Scientist: The target is a PRD domain-containing protein from Paenibacillus, possibly just one domain of it: MLSKRIELMYASQQMDSQTYEQLPSLLEDIEQKLGVKLEDDNAGAFVTHLIKAIQRTKEGRAIVEDPTVIELTKEKRKLFDWGMDCLRPYTSDPQTIEGEVVYLVAYFEMILGEEFTC

The starting design is a 90-residue minibinder: NRRVRRRLRKFNKQIRKLRRKFRKKRRKNKRKNLFYMIFENLDETELQDMLVEFFEGVEDGEEIKEELEELEEEEYRELFRQLFKVEEED

In silico complex, binder last:
């Protein structure tokens, strides 16, 4: 289940204690925004990616993505903003995380059962 | 790589089911499929997670999961490409 996945990742040092403590509230917020309950069978891969994205962001090594792809992703304004909300607390420079947000938006659309659209 | 494709033959039924599911959604979306390309760049663990999620959606049981987890990175990437590429002739 998601809790087992999260515990295993914490035990294998894939996240720090701050992220571990904050993750349940973050996931609840995402569930409310998406209108979907997050379970291991629909969001396991997303949660793994989110944890790694948070840690990369905290360490100043957020994924850098093609600016053209970032701009296309921004056409999904609401989803993009929700992705920014997930990572903004972990950086002092929001421009540096836009590449990570591209991936979060792709996961949001997969969880919602929609093709990726702009 | 012919060796990789040969090893992936055992997933052919599941691949066809998933492509049919994804093809229906793709018809509604005529824009560039840039996000399928960015998922290809995920690390091996993330690719494994996604592929397991996809295949559990169309196939029962621990057996398919165990078979997927035995694959190597190159095989995960090829499997992902087979799922999301536009149909092309060999």
């Amino acid at each position: 289940m998601l809790s087992k996945r999260i515990e295993l990742m914490y035990a294998s040092q894939q996240m720090d204690s701050q992220t571990y403590e904050q993750l349940p509230s973050l996931l609840e917020d995402i569930e409310q925004k998406l209108g979907v309950k997050l379970e291991d069978d629909n969001a396991g891969a997303f949660v793994t990616h989110l944890i790694k994205a948070i840690q990369r962001t905290k360490e100043g090594r957020a994924i850098v993505e093609d600016p053209t792809v970032i701009e296309l992703t921004k056409e999904k304004r609401k989803l993009f903003d929700w992705g920014m909300d997930c990572l903004r607390p972990y950086t002092s420079d929001p421009q540096t995380i836009e590449g990570e947000v591209v991936y979060l938006v792709a996961y949001f659309e997969m969880i919602l059962g929609e093709e990726f659209t702009c | 790589n012919r060796r990789v494709r040969r090893r992936l033959r055992k997933f052919n039924k599941q691949i066809r089911k998933l492509r049919r599911k994804f093809r229906k959604k793709r018809r509604k979306n005529k824009r560039k499929n840039l996000f399928y390309m960015i998922f290809e760049n995920l690390d091996e663990t993330e690719l494994q997670d996604m592929l397991v999620e996809f295949f559990e959606g169309v196939e029962d049981g621990e057996e398919i999961k165990e078979e997927l987890e035995e694959l190597e990175e190159e095989e995960y990437r090829e499997l992902f490409r087979q799922l999301f590429k536009v149909e092309e002739e060999d």

What does the site look like?

Colleague: The structures and binding changes here are all computed by a model, not measured. F35, I38 and F39 of binder helix 2 cover a largely hydrophobic patch including target V102, Y103, A106, Y107 and M110. On binder helix 3, E46 hydrogen-bonds to target H49, D49 pairs with target R5, and E53 hydrogen-bonds to the backbone of target G44 and A45.

Scientist: After K25R+L42F in the binder, does binding go down?

Colleague: No, it is predicted to stay about level, so the starting design remains the current lead. On helix 1, R25 rests against target G113, which lysine only grazes. Loop residue 42 meets target Y103 either way. The pose shifts, gaining a hydrogen bond but losing salt bridges to target E75 and K52.

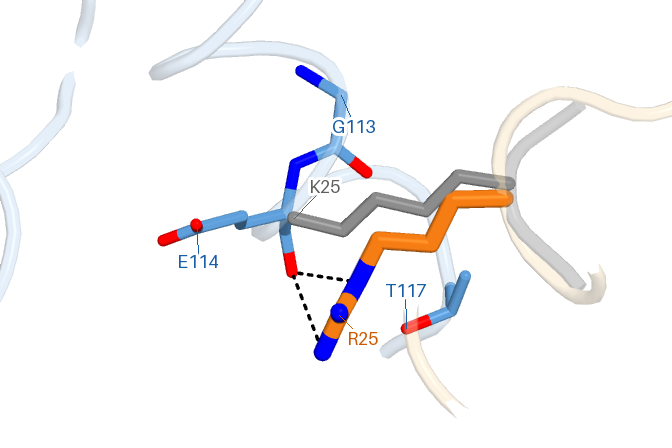
K25R near target G113, E114 and T117, with the old binder laid onto the new pose, the old side chain gray, the new orange and target residues blue. Each close-up shows one of several predicted models, with close polar atoms joined by dashes; the text follows the consensus of the predictions, so the two can differ.

Scientist: What does Y36F+E46S do to complex formation?

Colleague: It is predicted to be strongly disfavoured. Y36, on helix 2, has no lasting target contact, so I suspect serine is too short to replace E46 against target H49. No reliable pose emerges to check that.

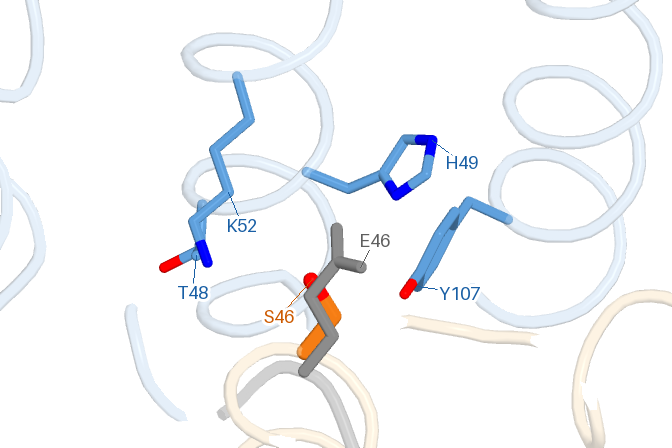
E46S laid onto the earlier pose, near target H49, K52 and Y107.

Scientist: I'm thinking about I38V+G57K. Worth it?

Colleague: Probably, yes. A gain in binding is predicted, and this becomes the current lead. The smaller V38 keeps target V102 and Y103 and adds A106. On helix 3, K57 reaches the backbone of target M110 with a hydrogen bond, where glycine makes no steady contact. Either replacement could be responsible.

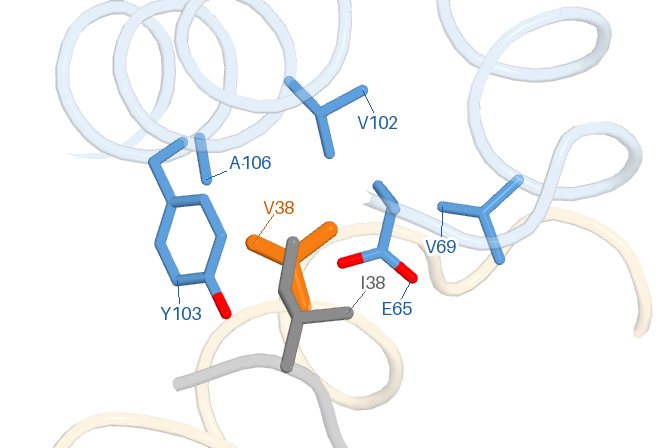
I38V beside target V102, Y103 and A106.

Scientist: Does L34W+Y76L raise, lower or preserve binding?

Colleague: It raises predicted binding, and both replacements carry forward. On helix 2, L34 touches target L72 and K76. Tryptophan keeps those, spreads onto T73, V105, A106 and E109, and hydrogen-bonds to T73. Its broad ring and NH donor plausibly explain the gain, since binder position 76, on helix 5, stays off the target, though neither replacement appears alone.

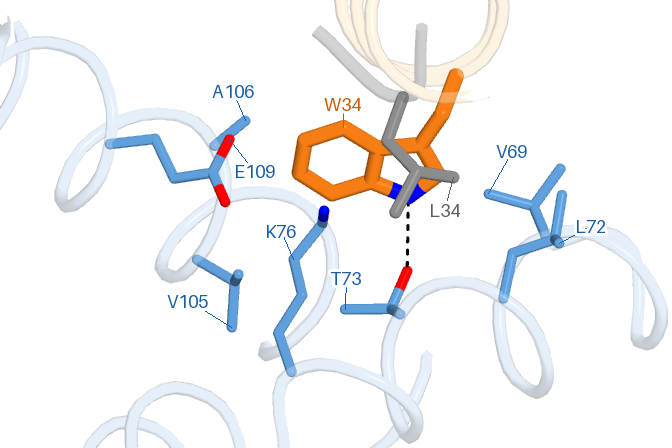
L34W among target L72, T73, K76, V105, A106 and E109.

Scientist: Is E46D+E53Q an improvement over the current lead?

Colleague: No, it is predicted to be on par and isn't kept. D46 retains the hydrogen bond to target H49 and pairs with target K52. Q53 still bonds to the backbone of target G44 and A45, adding N42, which suggests that a neutral acceptor can serve there.

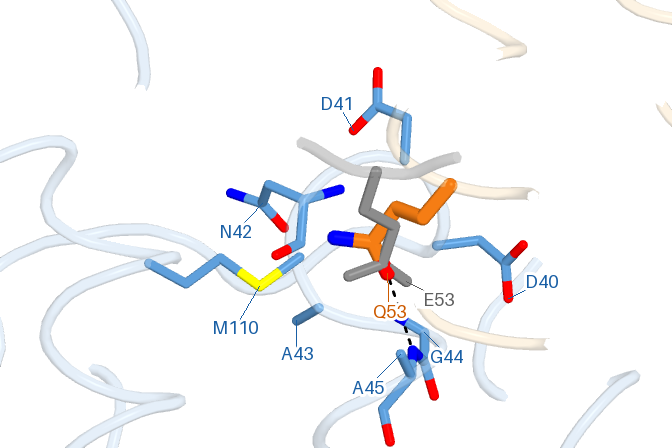
E53Q beside target N42, G44 and A45.

Scientist: With M50L+E53Q, does binding fall?

Colleague: No, modelled binding stays about level, and the current lead stands. On helix 3, L50 keeps methionine's contact with target M110 and adds A45, while Q53 again holds the target backbone. Binder W34 loses some packing and K57 its hydrogen bond, perhaps offsetting the additions.

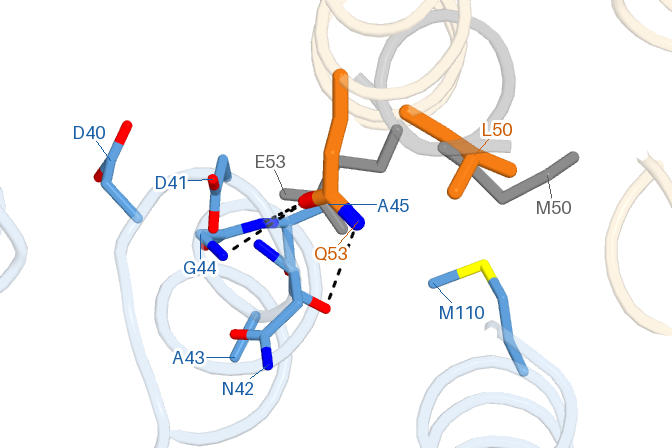
E53Q and M50L near target N42, G44, A45 and M110.

Scientist: What do you expect for complex formation with M37K+E53Q?

Colleague: It is predicted to be disfavoured. M37, on helix 2, lies against target V69, but the charged lysine lets go of that nonpolar partner. The pose moves, and binder W34 loses its bond to target T73. Q53 makes the same contacts as in the two level variants, so M37K is the likelier cause.

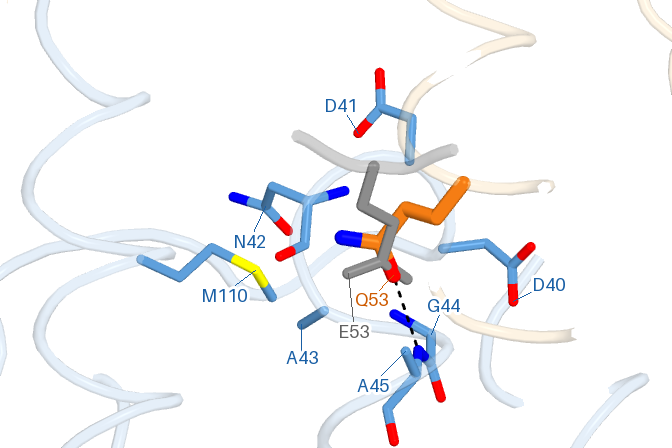
E53Q with target D41, N42, G44 and A45.

Scientist: Would F22Y+R26F+M50L be worthwhile?

Colleague: Probably; binding is predicted to rise, and all three join the current lead. Their own contacts don't explain it. On helix 1, position 22 trades packing against target F116 for a brush with M110, and 26 stays out of contact. Position 50 leaves target M110 and only skims A45 and Y107. The benefit may come from a shifted pose, in which binder K25 bonds to the backbone of target E109 and L112, and binder K32 meets target L72.

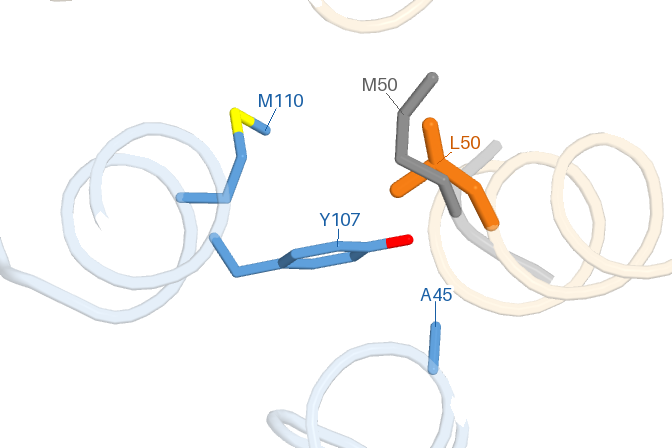
M50L near target A45, Y107 and M110.

Scientist: Which way does F39T+E53T move binding?

Colleague: It lowers predicted binding sharply. F39 covers target A106, Y107 and M110, and T39 loses them all. T53 gives up the backbone bonds to target G44 and A45, and the pose shifts. Threonine seems too short at both sites, though their shares of the loss are unknown.

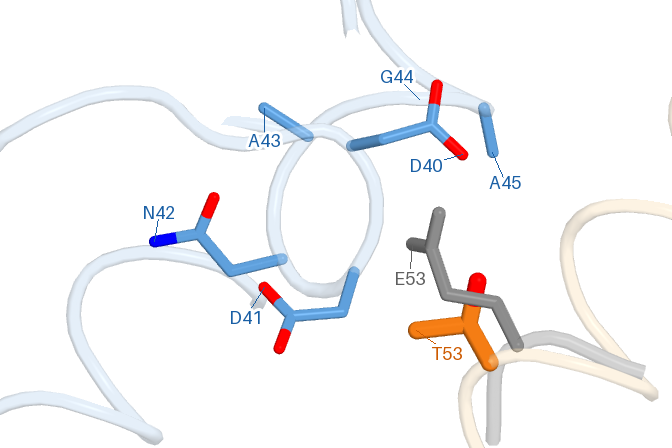
E53T near target D41, G44 and A45.

Scientist: Does N29Y+D49Y improve on the current lead?

Colleague: No, the prediction is a large step backward. On helix 1, Y29 loses asparagine's hydrogen bond to target K76. Y49 lies against target A45 and T48 but lacks the charge to pair with R5. Aromatic bulk apparently substitutes poorly for these polar links.

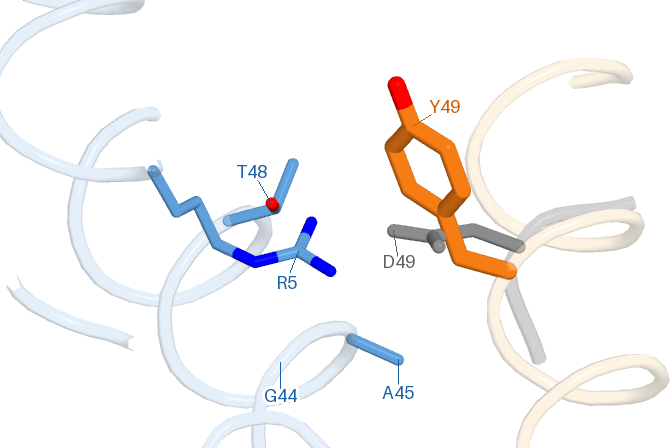
D49Y beside target R5, A45 and T48.

Scientist: Does binding drop after K24A+N41I?

Colleague: Yes, it is predicted to drop steeply. A24, on helix 1, loses a faint contact with target E114. On helix 2, N41 only grazes target E65 and Y103, whereas I41 settles against I63 and Y103. That hardly explains the fall, which may instead reflect binder K25 and K32 losing their holds.

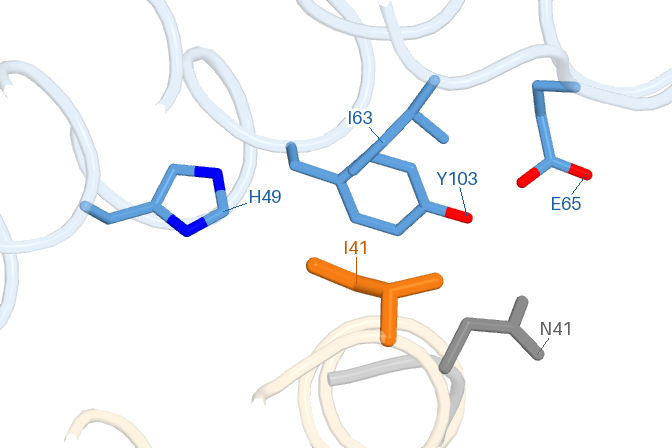
N41I near target I63, E65 and Y103.

Scientist: How does Y22H+F35H affect complex formation?

Colleague: The model disfavours it. H22 loses tyrosine's light touch on target M110. H35 keeps phenylalanine's partners, target A106, E109 and M110, and even hydrogen-bonds to E109. A polar ring may suit this patch less well, and the binder's K25 and K32 contacts go again.

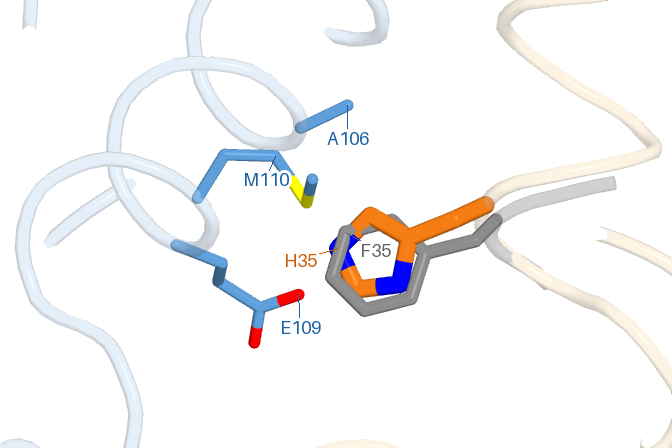
F35H against target A106, E109 and M110.

Scientist: Is R31P+F54Y worth making?

Colleague: Probably not; binding is predicted to fall. Proline removes the salt bridge from loop residue R31 to target E75 and may constrain the loop. On helix 3, Y54 keeps target M110 and adds F116, but binder F35 and M37 lose packing.

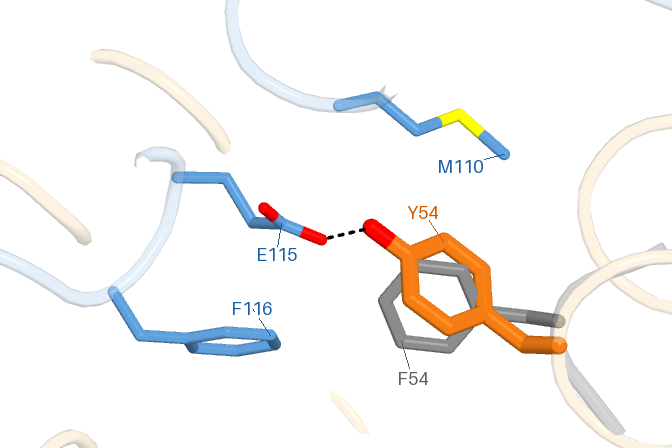
F54Y near target M110 and F116.

Scientist: Is binding raised, lowered or preserved by K21L+Y22W+E53M?

Colleague: Lowered, in the prediction. The helix 1 replacements lose glancing contacts with target E114 and M110. M53 touches target N42 but lacks the oxygens that bond to the G44 and A45 backbone. That probably contributes, alongside lost contacts from binder K25 and K32.

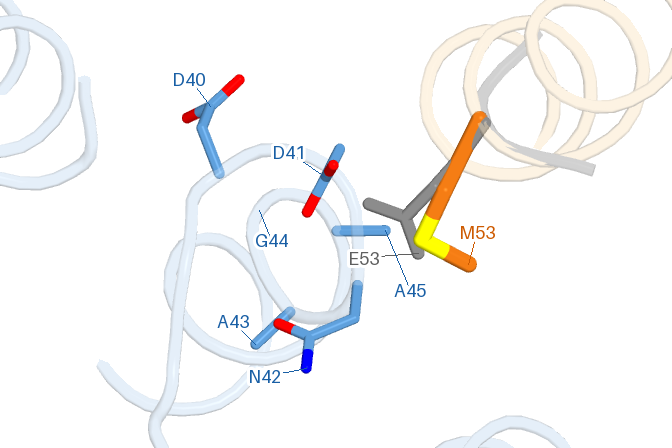
E53M beside target N42, G44 and A45.

Scientist: Is K17I+F54L better than the current lead?

Colleague: Yes, it is a predicted improvement, and both replacements are kept. Position 17, on helix 1, has no steady target contact before or after, and L54 meets target M110 as phenylalanine does. Binder N41 gains packing against target Y103, but the contacts offer no clear explanation.

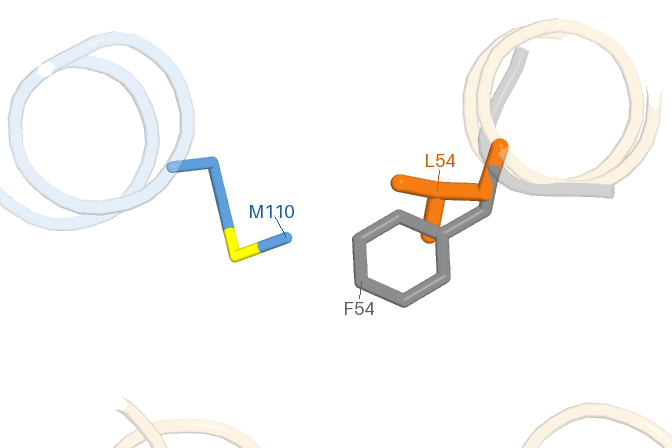
F54L beside target M110.

Scientist: After F11I+R31E, does binding go down?

Colleague: Yes, predicted binding goes far down. Position 11, on helix 1, is off the interface either way. R31 lies against target L72 and pairs with E75, whereas E31 merely brushes K76. Reversing the charge near an acidic partner is the likely cost, though F11I could affect the binder's fold.

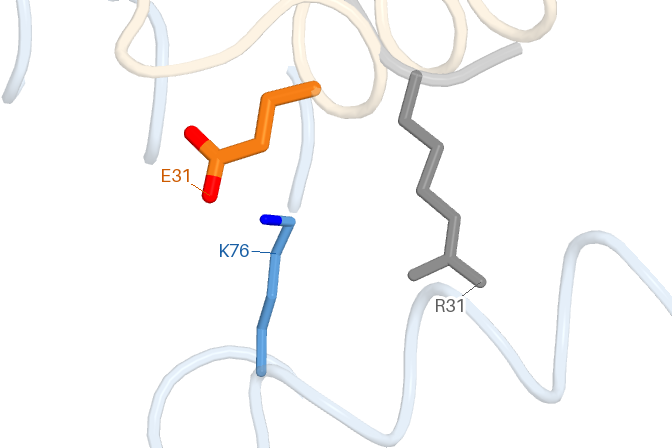
R31E near target K76, with the old binder laid onto the new pose.

Scientist: What is the outlook for complex formation with K25R+W34I?

Colleague: It is predicted to be disfavoured. I34 retains only target T73 and K76, without tryptophan's hydrogen bond. R25 keeps the bond to target M110's backbone and gains one to E114, but loses those to E109 and L112. Since K25R also appears in a level variant, I suspect the missing ring, although K25 has more to lose in this pose.

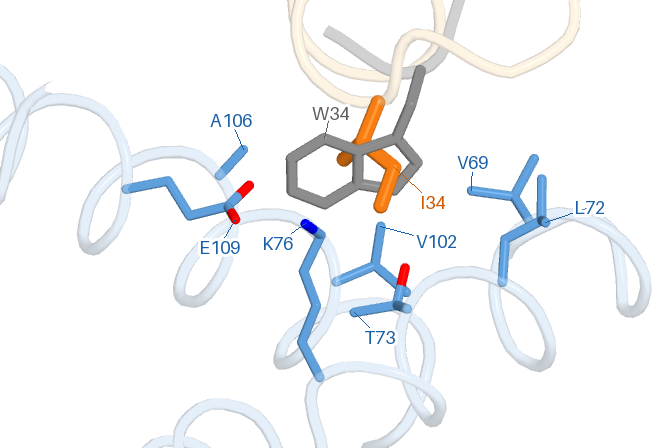
W34I among target L72, T73, K76, A106 and E109.

Scientist: Which design comes out best overall?

Colleague: The one carrying K17I+F22Y+R26F+L34W+I38V+M50L+F54L+G57K+Y76L. It is predicted to bind far better than the start, with a confidently modelled interface: NRRVRRRLRKFNKQIRILRRKYRKKFRKNKRKNWFYMVFENLDETELQDLLVELFEKVEDGEEIKEELEELEEEELRELFRQLFKVEEED

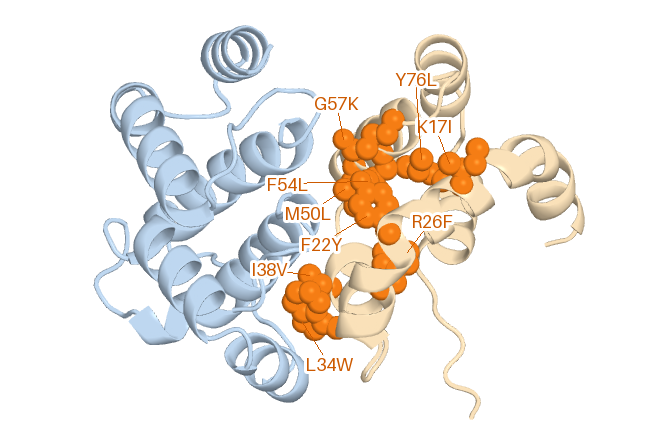
The final complex, with the target pale blue, the binder pale orange and side chains that differ from the start as orange spheres.

Scientist: So what does this target want from a binder?

Colleague: The predictions favour a hydrophobic face on binder helix 2: tryptophan at 34 spanning target L72 and E109, phenylalanines at 35 and 39 over target A106 and M110, and a compact aliphatic residue at 38. Leucine suffices at 54 against target M110.

Around that face, they favour matched polar groups: lysine at 25 for the target backbone, asparagine at 29 for target K76, arginine at 31 for target E75, and acids at 46 and 49 for target H49 and R5. Position 53 suits glutamate or glutamine, both long enough to accept hydrogen bonds from target G44 and A45.

They disfavour variants that shrink 34 or 39, put polar residues at 35 or 37, or remove those polar links. Because every variant combines replacements, each preference for a single position remains an inference.